The target was a protein kinase domain-containing protein from the flowering-plant clade Pentapetalae, and the sequence used may represent a single domain of it.

Target sequence: MDTYSFGVVLIELVTGKEAVYKQDGEEVLLAEAVFSAMEGGNVEAKLGCLIEPNLQAKNKMEFALCIIKLSLACLLQEPESRPSMAEVVSSLLKIQLDVQRSEPFFWNGFV

Starting nanobody (VHH) sequence: QVQLQESGGGLVQAGGSLRLSCAASGRTFSIAAMGWYRQAPGKERELVATILTPELTTYADSVRGRFTIARDNAKNTVYLQMNSLNPEDTAVYYCNAIRFASRRRDDYDYWGQGTQVTVSS

The predicted pose of the binder on its target:
Amino acid sequence: MDTYSFGVVLIELVTGKEAVYKQDGEEVLLAEAVFSAMEGGNVEAKLGCLIEPNLQAKNKMEFALCIIKLSLACLLQEPESRPSMAEVVSSLLKIQLDVQRSEPFFWNGFV
Amino acid sequence: QVQLQESGGGLVQAGGSLRLSCAASGRTFSIAAMGWYRQAPGKERELVATILTPELTTYADSVRGRFTIARDNAKNTVYLQMNSLNPEDTAVYYCNAIRFASRRRDDYDYWGQGTQVTVSS
Repeated sequence: MDTYSFGVVLIELVTGKEAVYKQDGEEVLLAEAVFSAMEGGNVEAKLGCLIEPNLQAKNKMEFALCIIKLSLACLLQEPESRPSMAEVVSSLLKIQLDVQRSEPFFWNGFV
Repeated sequence: QVQLQESGGGLVQAGGSLRLSCAASGRTFSIAAMGWYRQAPGKERELVATILTPELTTYADSVRGRFTIARDNAKNTVYLQMNSLNPEDTAVYYCNAIRFASRRRDDYDYWGQGTQVTVSS
């Protein structure tokens, strides 16, 4: 699996939408819609229309935003601009570790 | 449409440093990915560094550890700090916006005029 294909998996998983979909008869590139929603203020509210409802709980929204940013980097047009799969794995492990450190009582009751 | 202007090039001795700037106008680029490229005489243009967010940067192997890309959204400017320069870094340096991959080819590539960097031994 190459970096681009993994980025598609990530952004579709977090949003529950296809990478290319139709809205009002026009094709929409999901990456552009998500990136546009991250502009300006109210990023969490704007992304609330795009992110799967199950991921919008307060303790999961920061995780979803980190995954979204990683997916956008994977979806850049130029292959050399994308992170390598080694960098993608490293980023995912860091995100997982940050979540565990931030929510120890939520996940385990005691850490 | 985005218009880009590079500056900060010049002549420098090996081991020296330069800081390049790329000012963007037109569409704001506060969240858009930006890249620095270079082209030496007789060679193809190559990617040097990219930035999507301060945490998501990439570098060509030949410059990793010596160059640092940064952006200042308040000034609509992207920078390339170049340290420990060697003669192989001699090239015209360009900045450009990096788009998301799509099936549609509606966007067109825009290149600035570039800024010459010359590193003497």

The site was largely helical. On the target, Ala31, Phe35, Leu72, Leu75 and Leu76 formed a nonpolar patch, bordered by Glu32 and by a mostly polar stretch from Gln77 to Arg82. Numbering is sequential along each chain and follows no antibody scheme.

All structures, and every gain, loss or retention of binding, were computed rather than measured. Each candidate carried one or two swaps in the binder and was compared with the template, the best design up to that point.

## Candidate 1

The first swap was phenylalanine 100 to tyrosine, in CDR3. The original ring lay against target Ala31, Glu32, Phe35, Leu72, Leu75 and Leu76. The candidate was a poorer predicted binder and was set aside. It could not be placed reliably on the target, so its contacts were unknown, but a hydroxyl may be costly to bury among largely nonpolar neighbours.

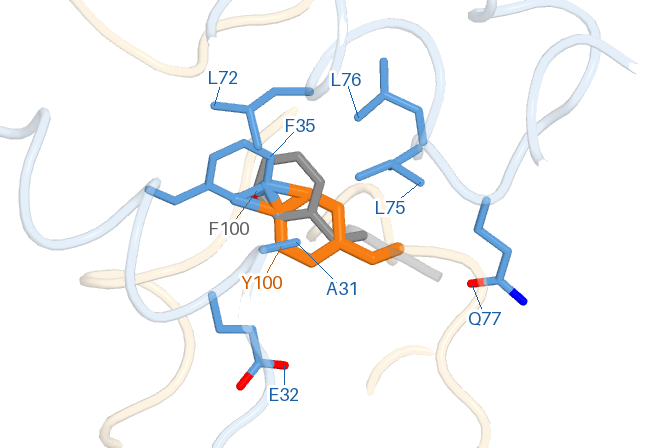
Phenylalanine 100 to tyrosine, with the old side chain in gray, the new in orange, and target residues including Phe35, Leu72 and Leu75 in blue. These views use one predicted model apiece and draw its polar contacts as dashes; the text follows the consensus of the predictions, so the two can differ.

## Candidate 2

In CDR2, threonine 58 to lysine replaced a residue that only grazed target Ser81. This candidate was predicted to bind far more tightly and became the template. Lys58 hydrogen-bonded to the target backbone at Glu80 and Arg82, rested against Ser81 and formed a salt bridge with Glu87. Binder Asp107 and Asp109 also gained contacts with target Gln77. The long, positively charged side chain probably reached oxygen atoms that threonine could not.

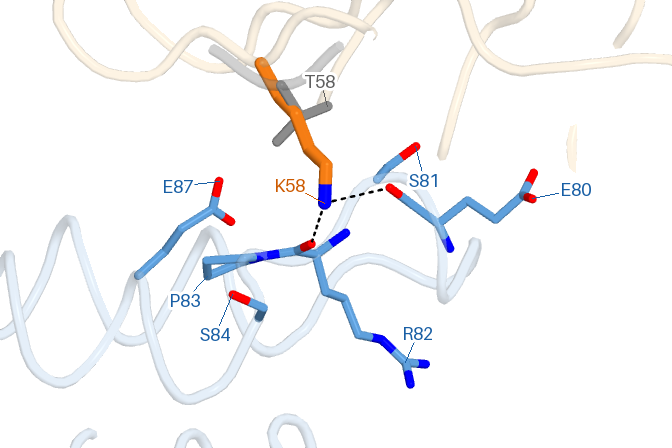
Threonine 58 to lysine, with target Glu80, Ser81, Arg82 and Glu87.

## Candidate 3

Leucine 56 to tyrosine altered a CDR2 residue that leaned on target Lys69. The swap was predicted to be beneficial and was carried forward. Tyr56 kept that contact and added target Leu70 and Ala73, although binder Asp109 lost its packing with target Gln77. The broader ring plausibly covered more of the helix.

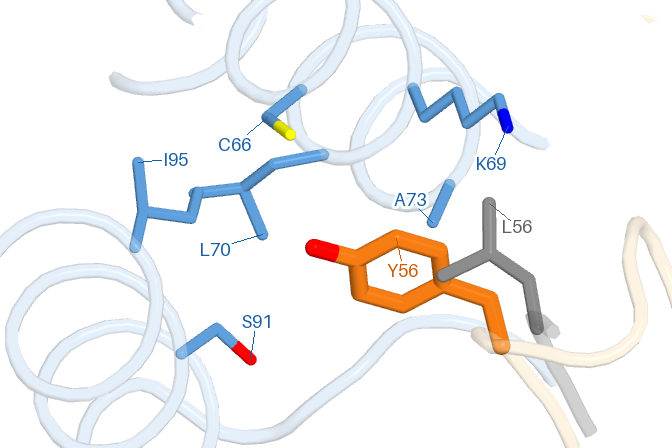
Leucine 56 to tyrosine, with target Lys69, Leu70 and Ala73.

## Candidate 4

Tyrosine 56 to valine removed the ring lying across target Lys69, Leu70 and Ala73. Predicted binding was essentially unchanged, and the template kept tyrosine. Of the three, Val56 reached only Lys69. Coverage of the helix alone therefore could not explain the earlier advantage of tyrosine over leucine.

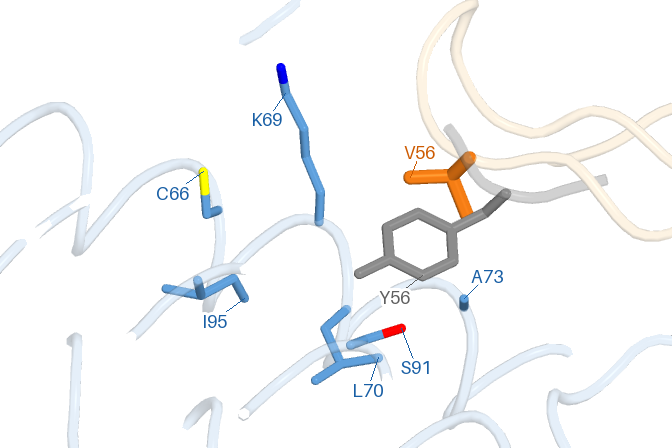
Tyrosine 56 to valine, beside target Lys69, Leu70 and Ala73.

## Candidate 5

Two CDR3 swaps were combined, phenylalanine 100 to tyrosine and aspartate 107 to serine. Phe100 occupied the nonpolar patch, while the backbone of Asp107 hydrogen-bonded to target Gln77. The pair was predicted to be strongly deleterious and was dropped. No dependable model of the complex emerged. Serine may have compounded the cost of tyrosine, but it was not tested alone, and the template had changed since the first candidate.

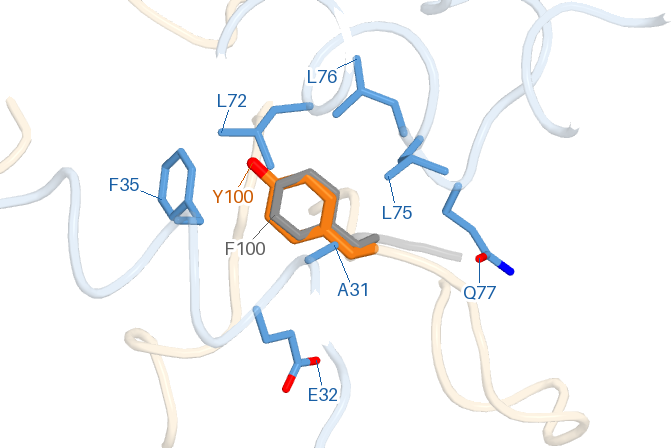
Phenylalanine 100 to tyrosine, among target Ala31, Phe35, Leu72 and Leu76.

## Candidate 6

Isoleucine 98 to glutamate was paired with serine 102 to aspartate, both in CDR3. Ile98 lay against target Leu76 and Glu78, and Ser102 brushed target Gln77. The result was a better predicted binder, and both swaps entered the template.

Glu98 preserved the packing and added hydrogen bonds to target Ser81 and the backbone of Gln77 and Glu78, while Asp102 met target Leu29. Elsewhere, binder Arg99 gained a salt bridge with target Glu32, and binder Arg104 and Asp107 settled against target Vals20 and Gln77, respectively. Glutamate may suit this loop because its stem can pack while its carboxylate accepts hydrogen bonds, but the contributions of the two swaps could not be separated.

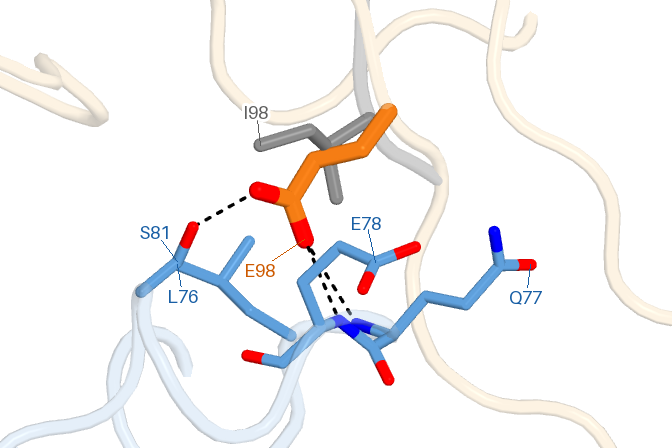
Isoleucine 98 to glutamate, with target Leu76, Gln77, Glu78 and Ser81.

## Candidate 7

Aspartate 102 to glutamate lengthened the side chain touching target Leu29. The candidate was predicted to bind more weakly, so aspartate stayed. Glu102 still met Leu29, but binder Arg104 lost its packing with target Glu27, and binder Tyr108 and Asp109 lost hydrogen bonds to target Gln77. Since charge was conserved, the extra length probably disturbed CDR3.

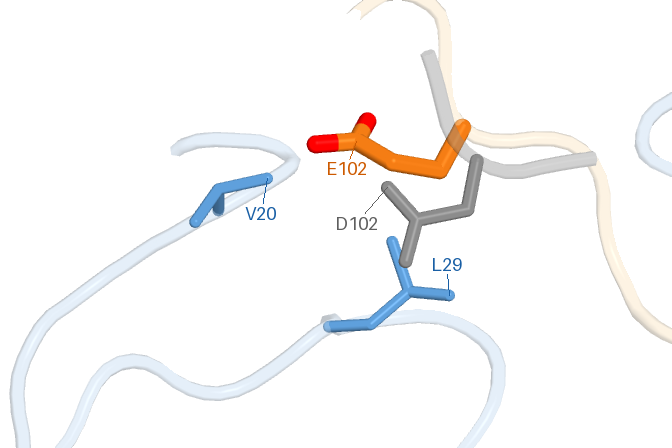
Aspartate 102 to glutamate, with target Val20 and Leu29.

## Candidate 8

Phenylalanine 100 to aspartate exchanged the ring on the target's nonpolar patch for a short acid. This gave a far poorer predicted binder, which was discarded. Its position on the target was uncertain. Loss of hydrophobic surface, together with a negative charge near target Glu32, was a likely cause.

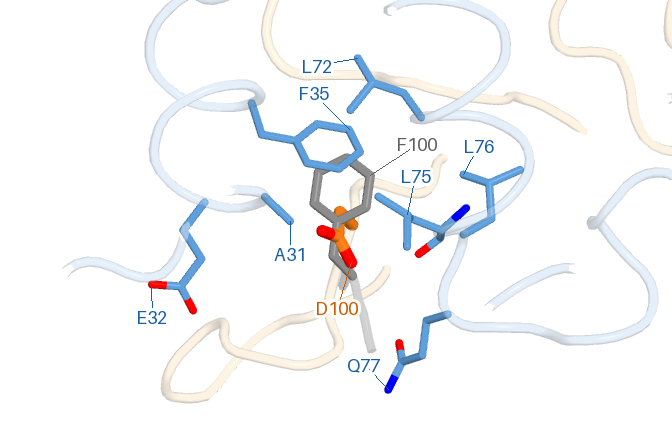
Phenylalanine 100 to aspartate, with target Glu32, Phe35, Leu72 and Leu75.

## Candidate 9

Alanine 101 to isoleucine enlarged a CDR3 residue that touched target Tyr4 and shared a backbone hydrogen bond with target Leu75. The swap was predicted to be neutral and was not retained. Ile101 kept both interactions and also reached target Leu76 and Gln77. The backbone bond, available to either residue, may have mattered more than side-chain size.

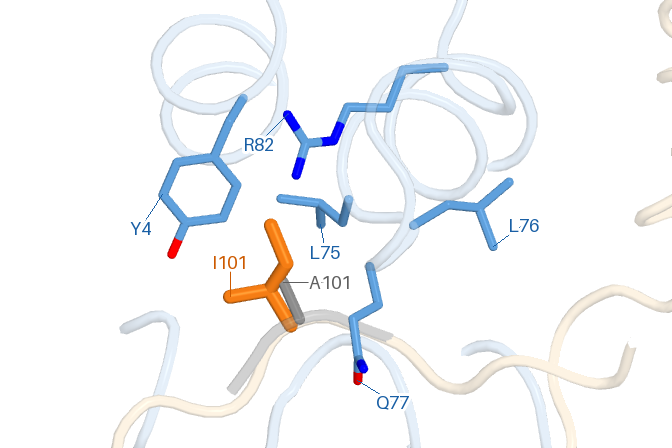
Alanine 101 to isoleucine, with target Tyr4, Leu75, Leu76 and Gln77.

## Candidate 10

Arginine 99 to asparagine accompanied phenylalanine 100 to asparagine. Arg99 formed a salt bridge with target Glu32 and a backbone hydrogen bond with target Gln77, and Phe100 covered the nonpolar patch. The candidate was predicted to bind far more weakly, and the template stood.

The binder shifted, leaving Asn99 scarcely in reach of target Gln77 and Asn100 against target Phe35 alone. Binder Arg103 found target Glu32 and Leu75, but binder Glu98 lost its hydrogen bond to target Ser81. Two small amides presumably could not replace the combined charge pairing and aromatic packing, although their separate costs were unresolved.

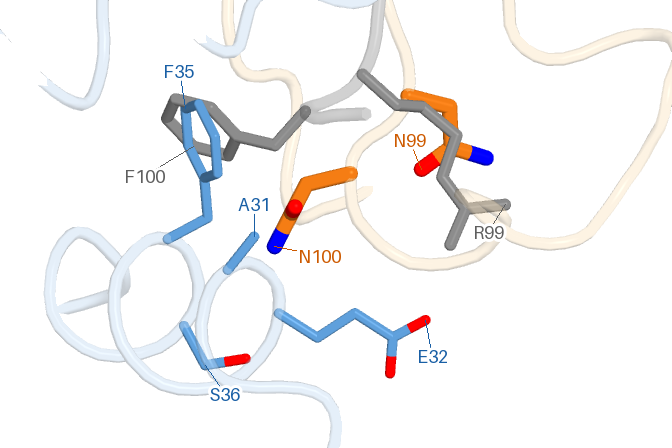
Arginine 99 and phenylalanine 100 to asparagine, with the old binder overlaid on the new pose near target Ala31, Glu32 and Phe35.

## Candidate 11

Aspartate 107 to asparagine removed a charge from a CDR3 residue resting on target Gln77. The candidate was an equivalent predicted binder and was not adopted. The similarly shaped Asn107 made the same contact, suggesting that the charge contributed little.

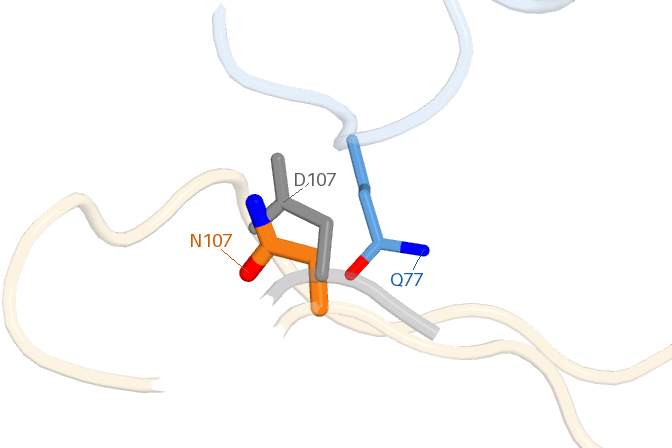
Aspartate 107 to asparagine, beside target Gln77.

## Candidate 12

Threonine 53 to methionine in CDR2 was combined with aspartate 109 to threonine in CDR3. Thr53 skimmed target Phe35, while Asp109 hydrogen-bonded to target Gln77 and lay against the like-charged Glu78. Together the swaps were predicted to be neutral, and neither was kept. Met53 reached target Lys69 and Leu72, and Thr109 hydrogen-bonded to target Glu78. Added packing and relief of repulsion may have been offset by the lost bond to Gln77.

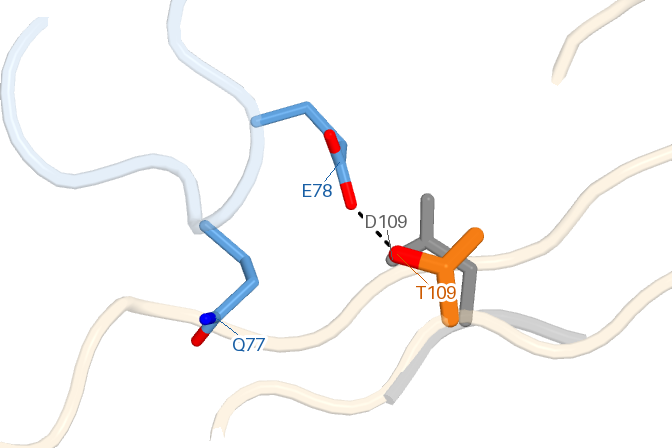
Aspartate 109 to threonine, with target Gln77 and Glu78.

## Candidate 13

Phenylalanine 100 to tyrosine was joined by aspartate 102 to asparagine. The original residues contacted the target's nonpolar patch and Leu29, respectively. A far poorer predicted binder resulted, leaving the template in place. Both new residues kept those contacts, which therefore did not explain the decline. However, binder Glu55 lost a salt bridge with target Lys69, and binder Asp107 and Tyr108 lost contacts with target Gln77, suggesting a wider disturbance that could not be assigned to either swap.

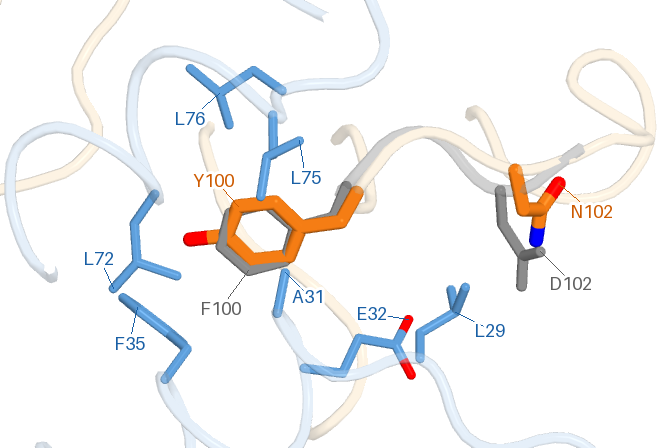
Phenylalanine 100 to tyrosine and aspartate 102 to asparagine, with target Leu29, Phe35, Leu72 and Leu75.

## Candidate 14

Aspartate 102 to methionine replaced the acid beside target Leu29 with a longer, nonpolar side chain. The swap was predicted to be deleterious and was rejected. Met102 touched target Val20 as well as Leu29, but binder Arg104 lost Val20, and binder Asp107 and Tyr108 lost contacts with target Gln77. As with glutamate, a longer residue appeared to unsettle the rest of CDR3.

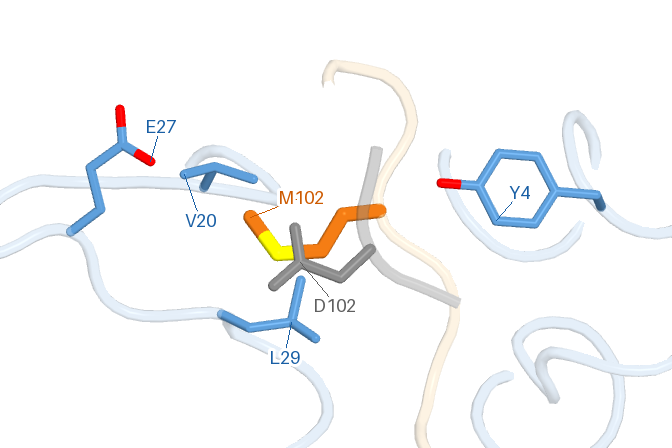
Aspartate 102 to methionine, with target Val20, Glu27 and Leu29.

## Candidate 15

Lysine 58 to histidine was paired with phenylalanine 100 to leucine. Lys58 hydrogen-bonded to the target backbone at Glu80 and Arg82, and Phe100 spanned the nonpolar patch. The candidate was predicted to bind much more weakly and went no further.

In the repositioned complex, His58 made only glancing contact with target Glu80 and Glu87, and Leu100 missed target Phe35 and Leu76. Binder Leu52 also parted from Phe35, and contacts with target Gln77 were lost. Both replacements probably lacked reach, though neither was tested alone.

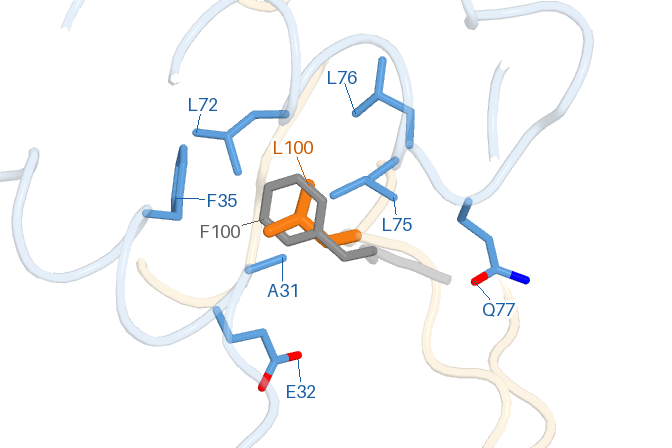
Phenylalanine 100 to leucine, with target Phe35, Leu72, Leu75 and Leu76.

## Candidate 16

Tyrosine 56 to histidine changed a CDR2 residue that, in the current template, lay against target Ala73 and Pro83 and hydrogen-bonded to the backbone of Ser81. The predicted effect was neutral, and tyrosine remained. His56 retained only the Ala73 contact. Together with the valine result, this suggested that the additional contacts of tyrosine were dispensable.

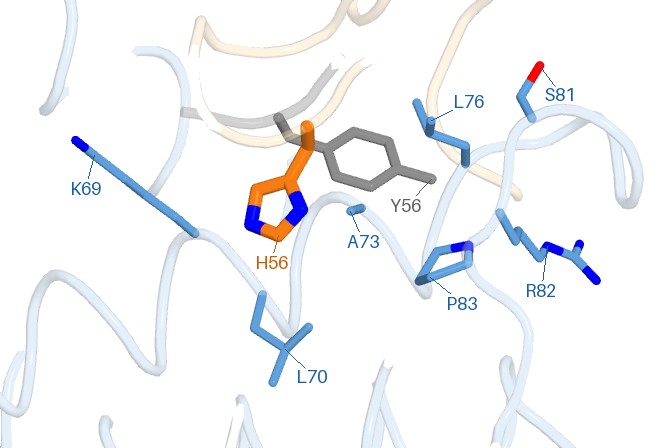
Tyrosine 56 to histidine, with target Ala73, Ser81 and Pro83.

## The resulting interface

The best design was candidate 6, which carried leucine 56 to tyrosine, threonine 58 to lysine, isoleucine 98 to glutamate and serine 102 to aspartate. It was a far better predicted binder than the starting nanobody, and its interface was modelled with confidence.

Final sequence: QVQLQESGGGLVQAGGSLRLSCAASGRTFSIAAMGWYRQAPGKERELVATILTPEYTKYADSVRGRFTIARDNAKNTVYLQMNSLNPEDTAVYYCNAERFADRRRDDYDYWGQGTQVTVSS

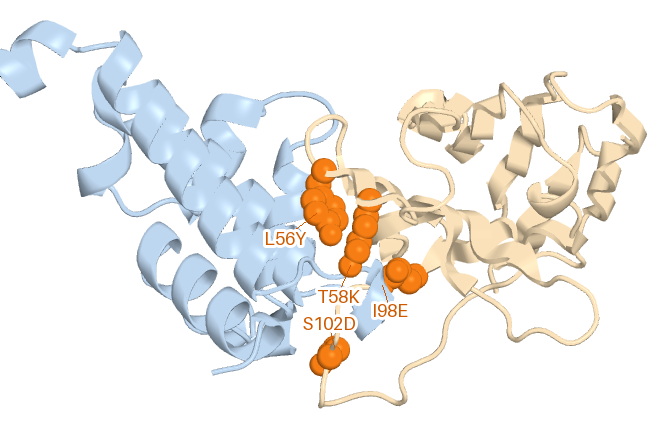
The final complex, with the target in pale blue, the binder in pale orange and side chains that differ from the start as orange spheres.

The predictions favored a nonpolar aromatic anchor surrounded by hydrogen bonds, many of them to the target backbone. Binder Phe100 supplied the anchor, supported by Leu52, and every candidate that replaced it was a poorer predicted binder. Position 58 favored a long, positively charged donor able to reach the backbone of target Glu80 and Arg82. Lysine there gave the largest predicted gain, although its salt bridge with target Glu87 was absent from the final model.

In CDR3, Glu98 and Asp102 were favored as a pair, the former bonding to the target's polar stretch and the latter fitting beside target Leu29. Binder Arg99 and Ala101 flanked the anchor with backbone hydrogen bonds, and Arg99 also paired with target Glu32.

Binder position 56 accepted tyrosine, valine or histidine, and the swaps tried at 101, at 107, and jointly at 53 and 109 made little predicted difference, so extra contacts alone did not ensure improvement. The predictions argued against polar or smaller replacements for Phe100, even one as conservative as tyrosine, against short side chains at 58, and against longer ones at 102.